Engineer: The target is a thioredoxin fold domain-containing protein from Flavobacteriaceae: MDLAKKEDKPLFLFFTGSDWCGWCIRLQKEVFKTPEFEAWAKEKVVLVELDFPRRTEQTTELKDQNNQLQQAFAVQGFPTVWFAKGTNKSGKINFEQLGSTGYVAGGPGAWLSGADQIIAKFVHDSKKESAAKRLKPKK

The starting design is a 77-residue minibinder: NDDEEELGALSSRDAREMLQMARDLLVMGARMNPNLREAVATPYRYALEDGRDLFPGLSARQRRAVVRLAVRQFLAQ

Modelled complex:
């Protein structure tokens, strides 16, 4: 369960209905299933899909986890993508909300422009920033 | 009307779920496109395309009937 070992990236929480939500399917076809998005997502975020199917089964545990996140982020419509920073306090994961977006027409460029503005709010951990500070300031 | 008669013979679950999908496409399409006739045309096509894959138990004729019903209901509001 340590699939996102480099948690120095924002979480990309995709609230979707894979077997009933028409605009969710459109967003995936027009943006998420493009090479531009795939390259961006691999580099910029930790992608988490929160699916709410109506015609396939999920385990009770998965349904409960998804419902809890939907409530915590106050998601009232699909598709919704929330960007957040996960923080560990006392063994529990908290979420610092960075912002949300939904369907945006105009293909991957238009969608990613908005997403980049939102994730620009992400503050990196200081340990990673000390390594990154080797980028050259002007003398 | 003729589309309602055709739909009366359909599985109520599949037809009801596809109808809801088409309604959702129309609502968001209308928010994105101020020209109402154009706002209907694109969601109509998307509902038929995605409906083929999501509802394989409905025939093409049945899927058209569902989408036409959704459009009729949307425009009556």
């Amino acid at each position: 369960m340590d699939l996102a070992k480099k948690e120095d990236k924002p979480l990309f929480l995709f609230f979707t209905g894979s077997d009933w939500c028409g605009w969710c399917i459109r967003l995936q076809k027009e943006v998420f299933k493009t090479p531009e998005f795939e390259a961006w997502a691999k580099e910029k975020v930790v992608l988490v899909e929160l699916d709410f199917p109506r015609r396939t089964e999920q385990t009770t545990e998965l349904k409960d986890q998804n419902n809890q996140l939907q409530q915590a982020f106050a998601v009232q419509g699909f598709p919704t993508v929330w960007f957040a920073k996960g923080t560990n306090k006392s063994g529990k994961i908290n979420f610092e909300q960075l912002g949300s977006t939904g369907y945006v027409a105009g293909g991957p460029g238009a969608w990613l422009s908005g997403a980049d503005q939102i994730i620009a709010k992400f503050v990196h951990d200081s340990k990673k920033e000390s390594a990154a500070k080797r980028l050259k300031p002007k003398k | 009307n003729d589309d309602e008669e055709e739909l009366g013979a359909l599985s109520s679950r599949d037809a009801r779920e596809m109808l809801q999908m088409a309604r959702d496409l129309l609502v968001m399409g209308a928010r994105m496109n101020p020209n109402l006739r154009e706002a209907v045309a694109t969601p109509y096509r998307y509902a038929l395309e995605d409906g083929r894959d999501l509802f394989p138990g409905l025939s093409a004729r049945q899927r058209r009937a569902v989408v036409r019903l959704a459009v009729r209901q949307f425009l009556a509001q």

How does it sit?

Analyst: Mainly through its second and fourth helices. They cover the target's helical stretch from G22 to E30 and reach loop residues D19, R54, R55 and Y103. All structures and binding effects here are computed predictions, not laboratory measurements.

Engineer: Take R13Y with M21N. Binder R13 hydrogen-bonds to the backbone of target R54, and M21 rests against target G22. Is my colleague right to expect poorer binding?

Analyst: Yes, predicted binding is weaker, with no reliable placement on the target. Losing the arginine's hydrogen bond or putting a polar amide at a nonpolar contact could each contribute.

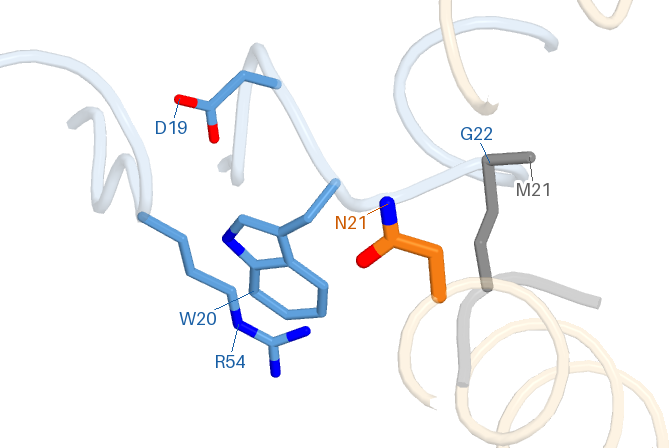
M21N near target D19, W20, G22 and R54, with the old side chain gray, the new one orange and target residues blue. Only one of the repeated predictions is pictured each time, with dashes for its possible hydrogen bonds; a bond that most other predictions lack is treated as absent in the text.

Engineer: R13K and M32R change that same arginine and a methionine touching target W23 and Y103. Does this candidate lose affinity?

Analyst: Probably, in the prediction. Its position is uncertain, but a charged arginine may suit that aromatic patch less well than methionine.

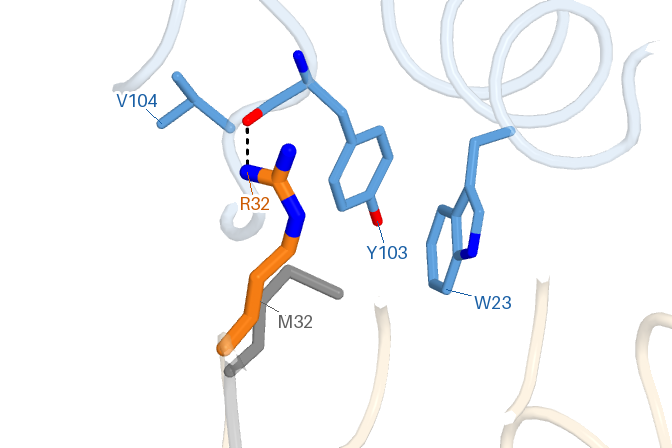
M32R near target W23, Y103 and V104.

Engineer: Next is R13V with L54F. Binder L54 lies against target D19 and I25, and its backbone hydrogen-bonds to target R55. Should I expect binding to change?

Analyst: Yes, greatly for the worse, with no dependable binding mode predicted. Valine has no side-chain hydrogen-bond donor, and phenylalanine may crowd the leucine's site.

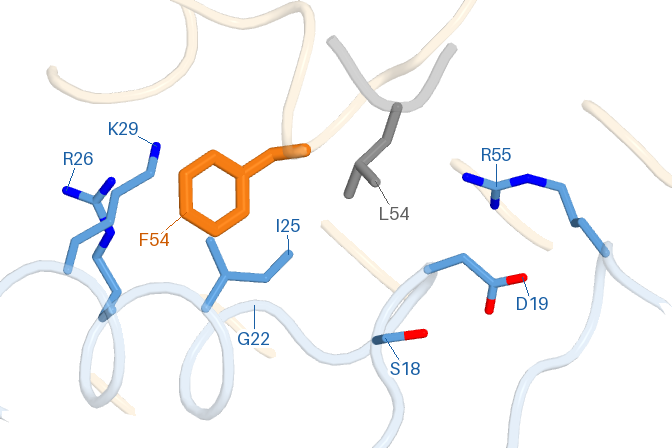
L54F laid onto the earlier design's pose, near target D19, I25 and R55.

Engineer: E17D accompanies L54M. Binder E17 lies along target R55 and forms a salt bridge with it. Would you expect poorer binding?

Analyst: Yes, the computed result is worse, and the placement unclear. Aspartate keeps the charge but may fall short of the arginine, while methionine changes the leucine's shape.

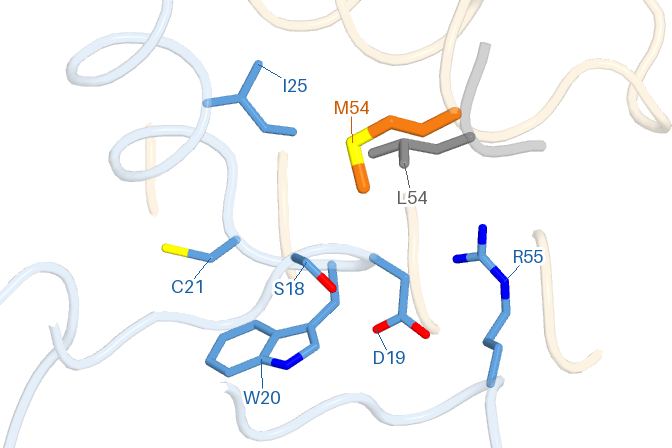
L54M near target D19, I25 and R55.

Engineer: What about M28N, where the methionine touches target W23, together with L54I? Is affinity lost?

Analyst: Predicted affinity falls sharply, and no clear arrangement emerges. Asparagine offers the tryptophan less nonpolar surface, and isoleucine branches nearer the backbone. Either might matter.

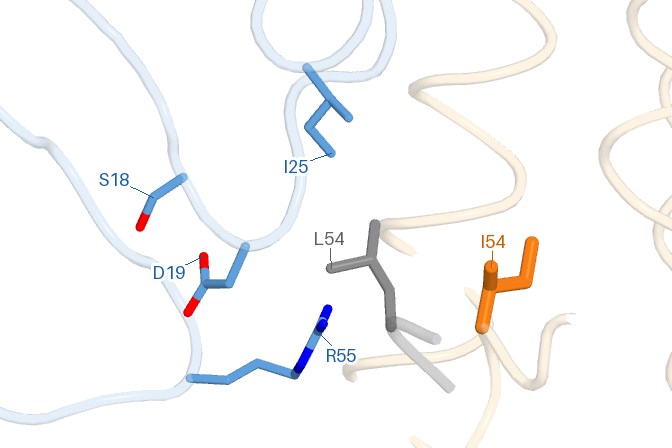
L54I laid onto the earlier design's pose, near target D19, I25 and R55.

Engineer: D53E and Q73R replace binder residues with no steady hold on the target. Does binding stay intact or change?

Analyst: Predicted binding stays about the same. The longer E53 reaches target K29 for a salt bridge, while R73 makes no lasting contact. An exposed bridge may add little because water competes for both charges. The start remains the running best.

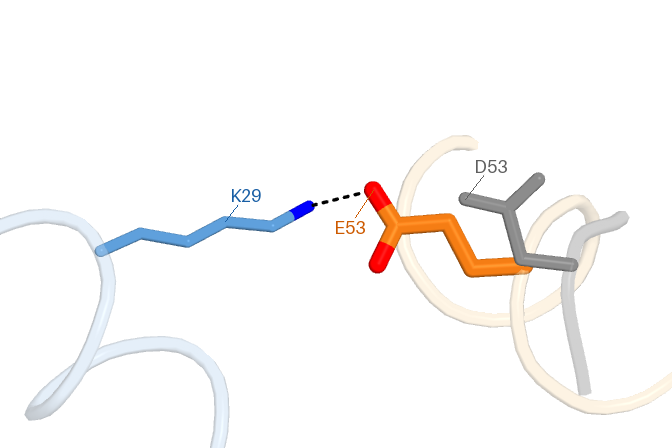
D53E near target K29.

Engineer: Now Y46L with L54M. Binder Y46 rests against target W23 and R26 and hydrogen-bonds to target E30. My colleague expects weaker binding. Do you?

Analyst: Yes, the prediction is far worse, with no trustworthy placement. Leucine lacks tyrosine's ring and hydroxyl, though the accompanying substitution prevents blaming it alone.

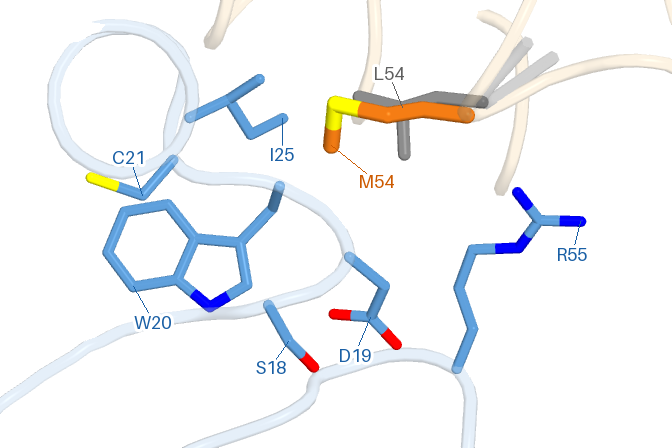
L54M near target S18, D19, I25 and R55.

Engineer: Do Y46E and L54V, at those same positions, cost affinity?

Analyst: They are predicted to, and the binder's position is unresolved. Glutamate could repel target E30, and the shorter valine may leave a gap beside target I25.

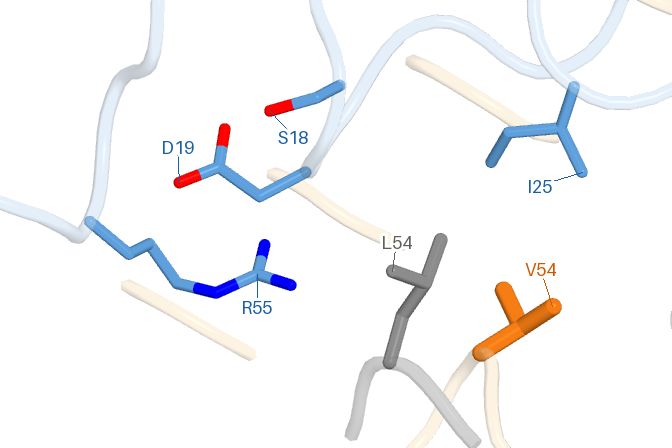
L54V laid onto the earlier design's pose, near target D19, I25 and R55.

Engineer: E17K and E49G replace binder glutamates paired with target R55 and R26, respectively. What should I expect?

Analyst: A large predicted loss, without a convincing complex. Lysine would bring like charges together, while glycine removes a salt bridge and may loosen the helix.

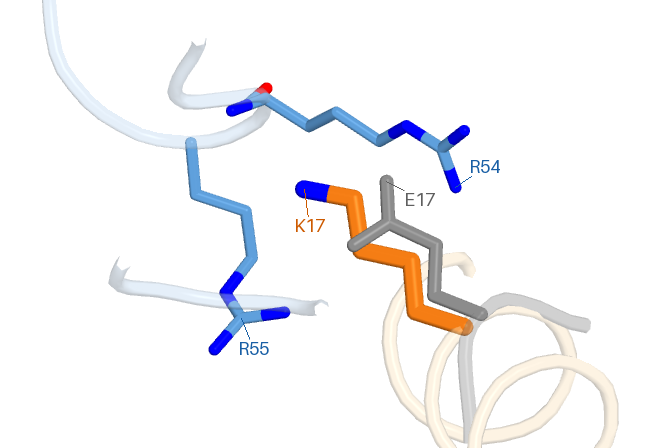
E17K laid onto the earlier design's pose, near target R54 and R55.

Engineer: Consider M21F with D53E. Binder M21 touches target G22, and D53 has no steady partner. Is predicted binding poorer?

Analyst: No, it is far stronger, and both substitutions enter the running best. F21 fits against target W20, G22 and I25, and E53 bridges to target K29. That bridge brought no clear gain earlier, which suggests the broad ring fills a nonpolar patch, although M21F is not tested alone.

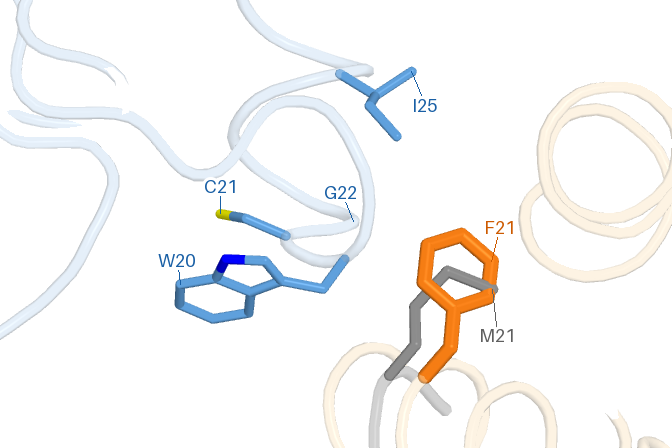
M21F near target W20, C21, G22 and I25.

Engineer: On that design come D14E and D50S. Binder D14 now pairs with target R55, while D50 touches target I25 and bridges to R26 and K29. Is affinity lost?

Analyst: Yes, heavily, by the prediction. E14 has no steady contact, and S50 keeps only target I25. Binder E53 loses its bridge too, and binder R45 sits close to the like-charged target R26. The weakened charge pairing probably explains the drop.

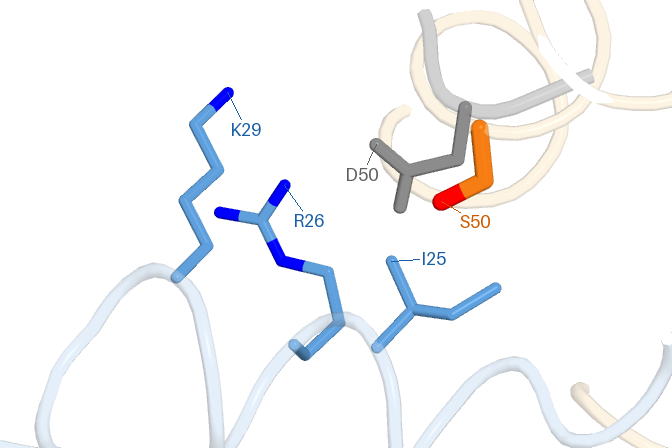
D50S near target I25, R26 and K29.

Engineer: F21L and F55L replace the binder's ring at target W20, G22 and I25, and a loop ring against target R55. Does binding change?

Analyst: It is predicted to be much worse, with no settled position. Leucine is still hydrophobic, so size and flatness may matter at one or both sites.

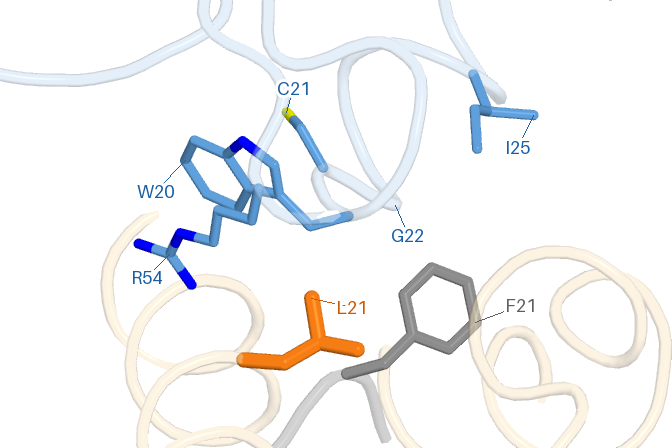
F21L near target W20, G22 and I25.

Engineer: Suppose F21L comes with Y46E, replacing the tyrosine at target W23, R26 and E30. Would it trail the running best?

Analyst: Yes, by a wide predicted margin, and its placement is unreliable. Removing both rings plausibly strips packing from either side of the target helix.

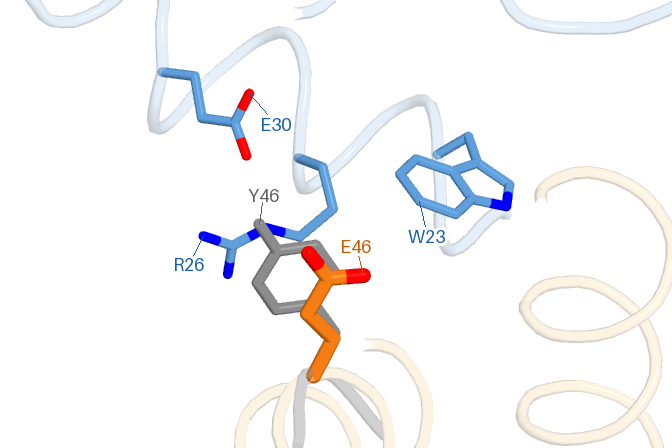
Y46E laid onto the earlier design's pose, near target W23, R26 and E30.

Engineer: E17W and Y46Q change the glutamate paired with target R55 and that same tyrosine. Does affinity fall?

Analyst: Computed affinity falls a long way. W17 lies against target R54 and R55 but cannot form a salt bridge. Q46 keeps only target R26, and binder E49 loses its bridge to that arginine. The new packing apparently cannot repay these losses.

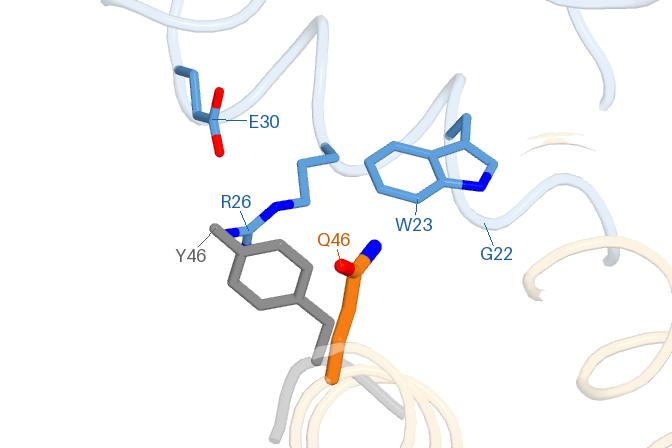
Y46Q near target W23, R26 and E30.

Engineer: M18L and L69R sit in the binder's second and fifth helices, where neither old residue steadily touches the target. Should I expect a change?

Analyst: Yes, predicted binding improves, and both join the running best. Neither new residue makes a lasting target contact, so the contacts do not explain the gain.

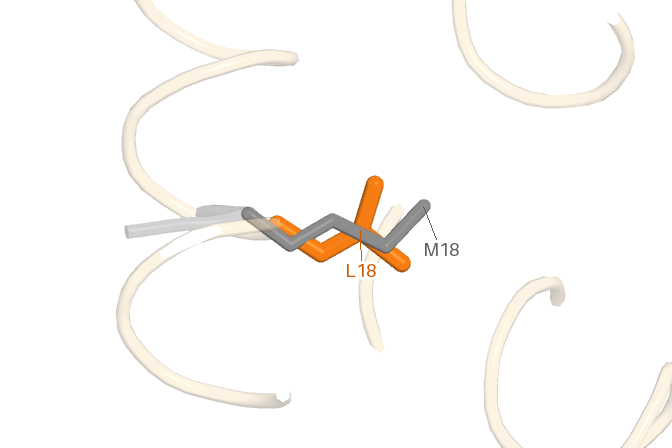
M18L, with no target residue close enough to be drawn.

Engineer: E49Y and L54F replace the binder's glutamate paired with target R26 and its leucine against target D19 and I25. Is my colleague right to expect weaker binding?

Analyst: Yes, it is predicted to be weaker, and the binder shifts. Y49 finds no steady partner. F54 keeps target D19 and the backbone bond to R55, but loses I25. Binder F21 leaves target G22 and I25 for R54 and R55, binder D24 pairs with target R54, and binder Y46 leaves target W23. The new contacts seem a poor trade for the grip on the helix.

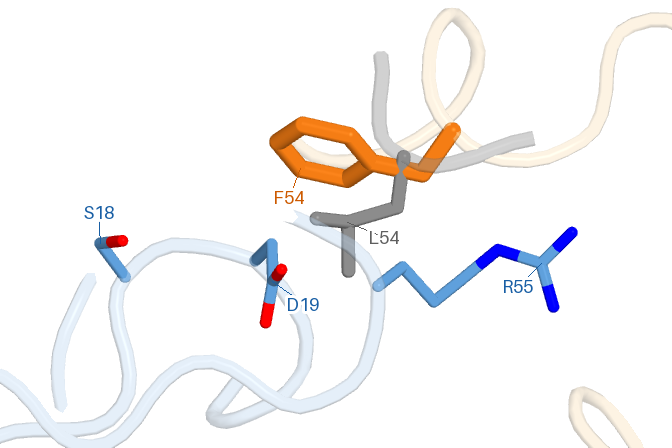
L54F near target S18, D19 and R55, with the old binder laid onto the new pose.

Engineer: Which design is best overall?

Analyst: The one carrying M18L, M21F, D53E and L69R, with a confidently modelled interface and far better predicted binding than the start: NDDEEELGALSSRDARELLQFARDLLVMGARMNPNLREAVATPYRYALEDGRELFPGLSARQRRAVVRRAVRQFLAQ

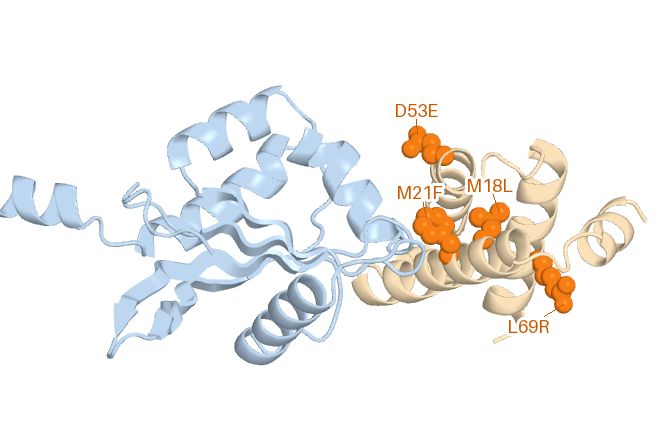
The final complex, with the target pale blue, the binder pale orange and side chains that differ from the start as orange spheres.

Engineer: What does this target want from a binder?

Analyst: The predictions favor nonpolar packing flanked by acidic side chains. Binder F21 covers target W20, G22 and I25, while binder L25 and M32 meet target W23. Binder Y46 offers a ring to target W23 and R26 and a hydroxyl to E30. Binder L54 fits target D19 and I25, and binder F55 rests on target R55.

For charge, they favor binder E17 facing target R55, and binder E49, D50 and E53 facing target R26 and K29. They disfavor removing those acids, shrinking the rings, making the methionine contacts polar or reshaping binder L54. Because substitutions come in pairs, these preferences are inferences about each position.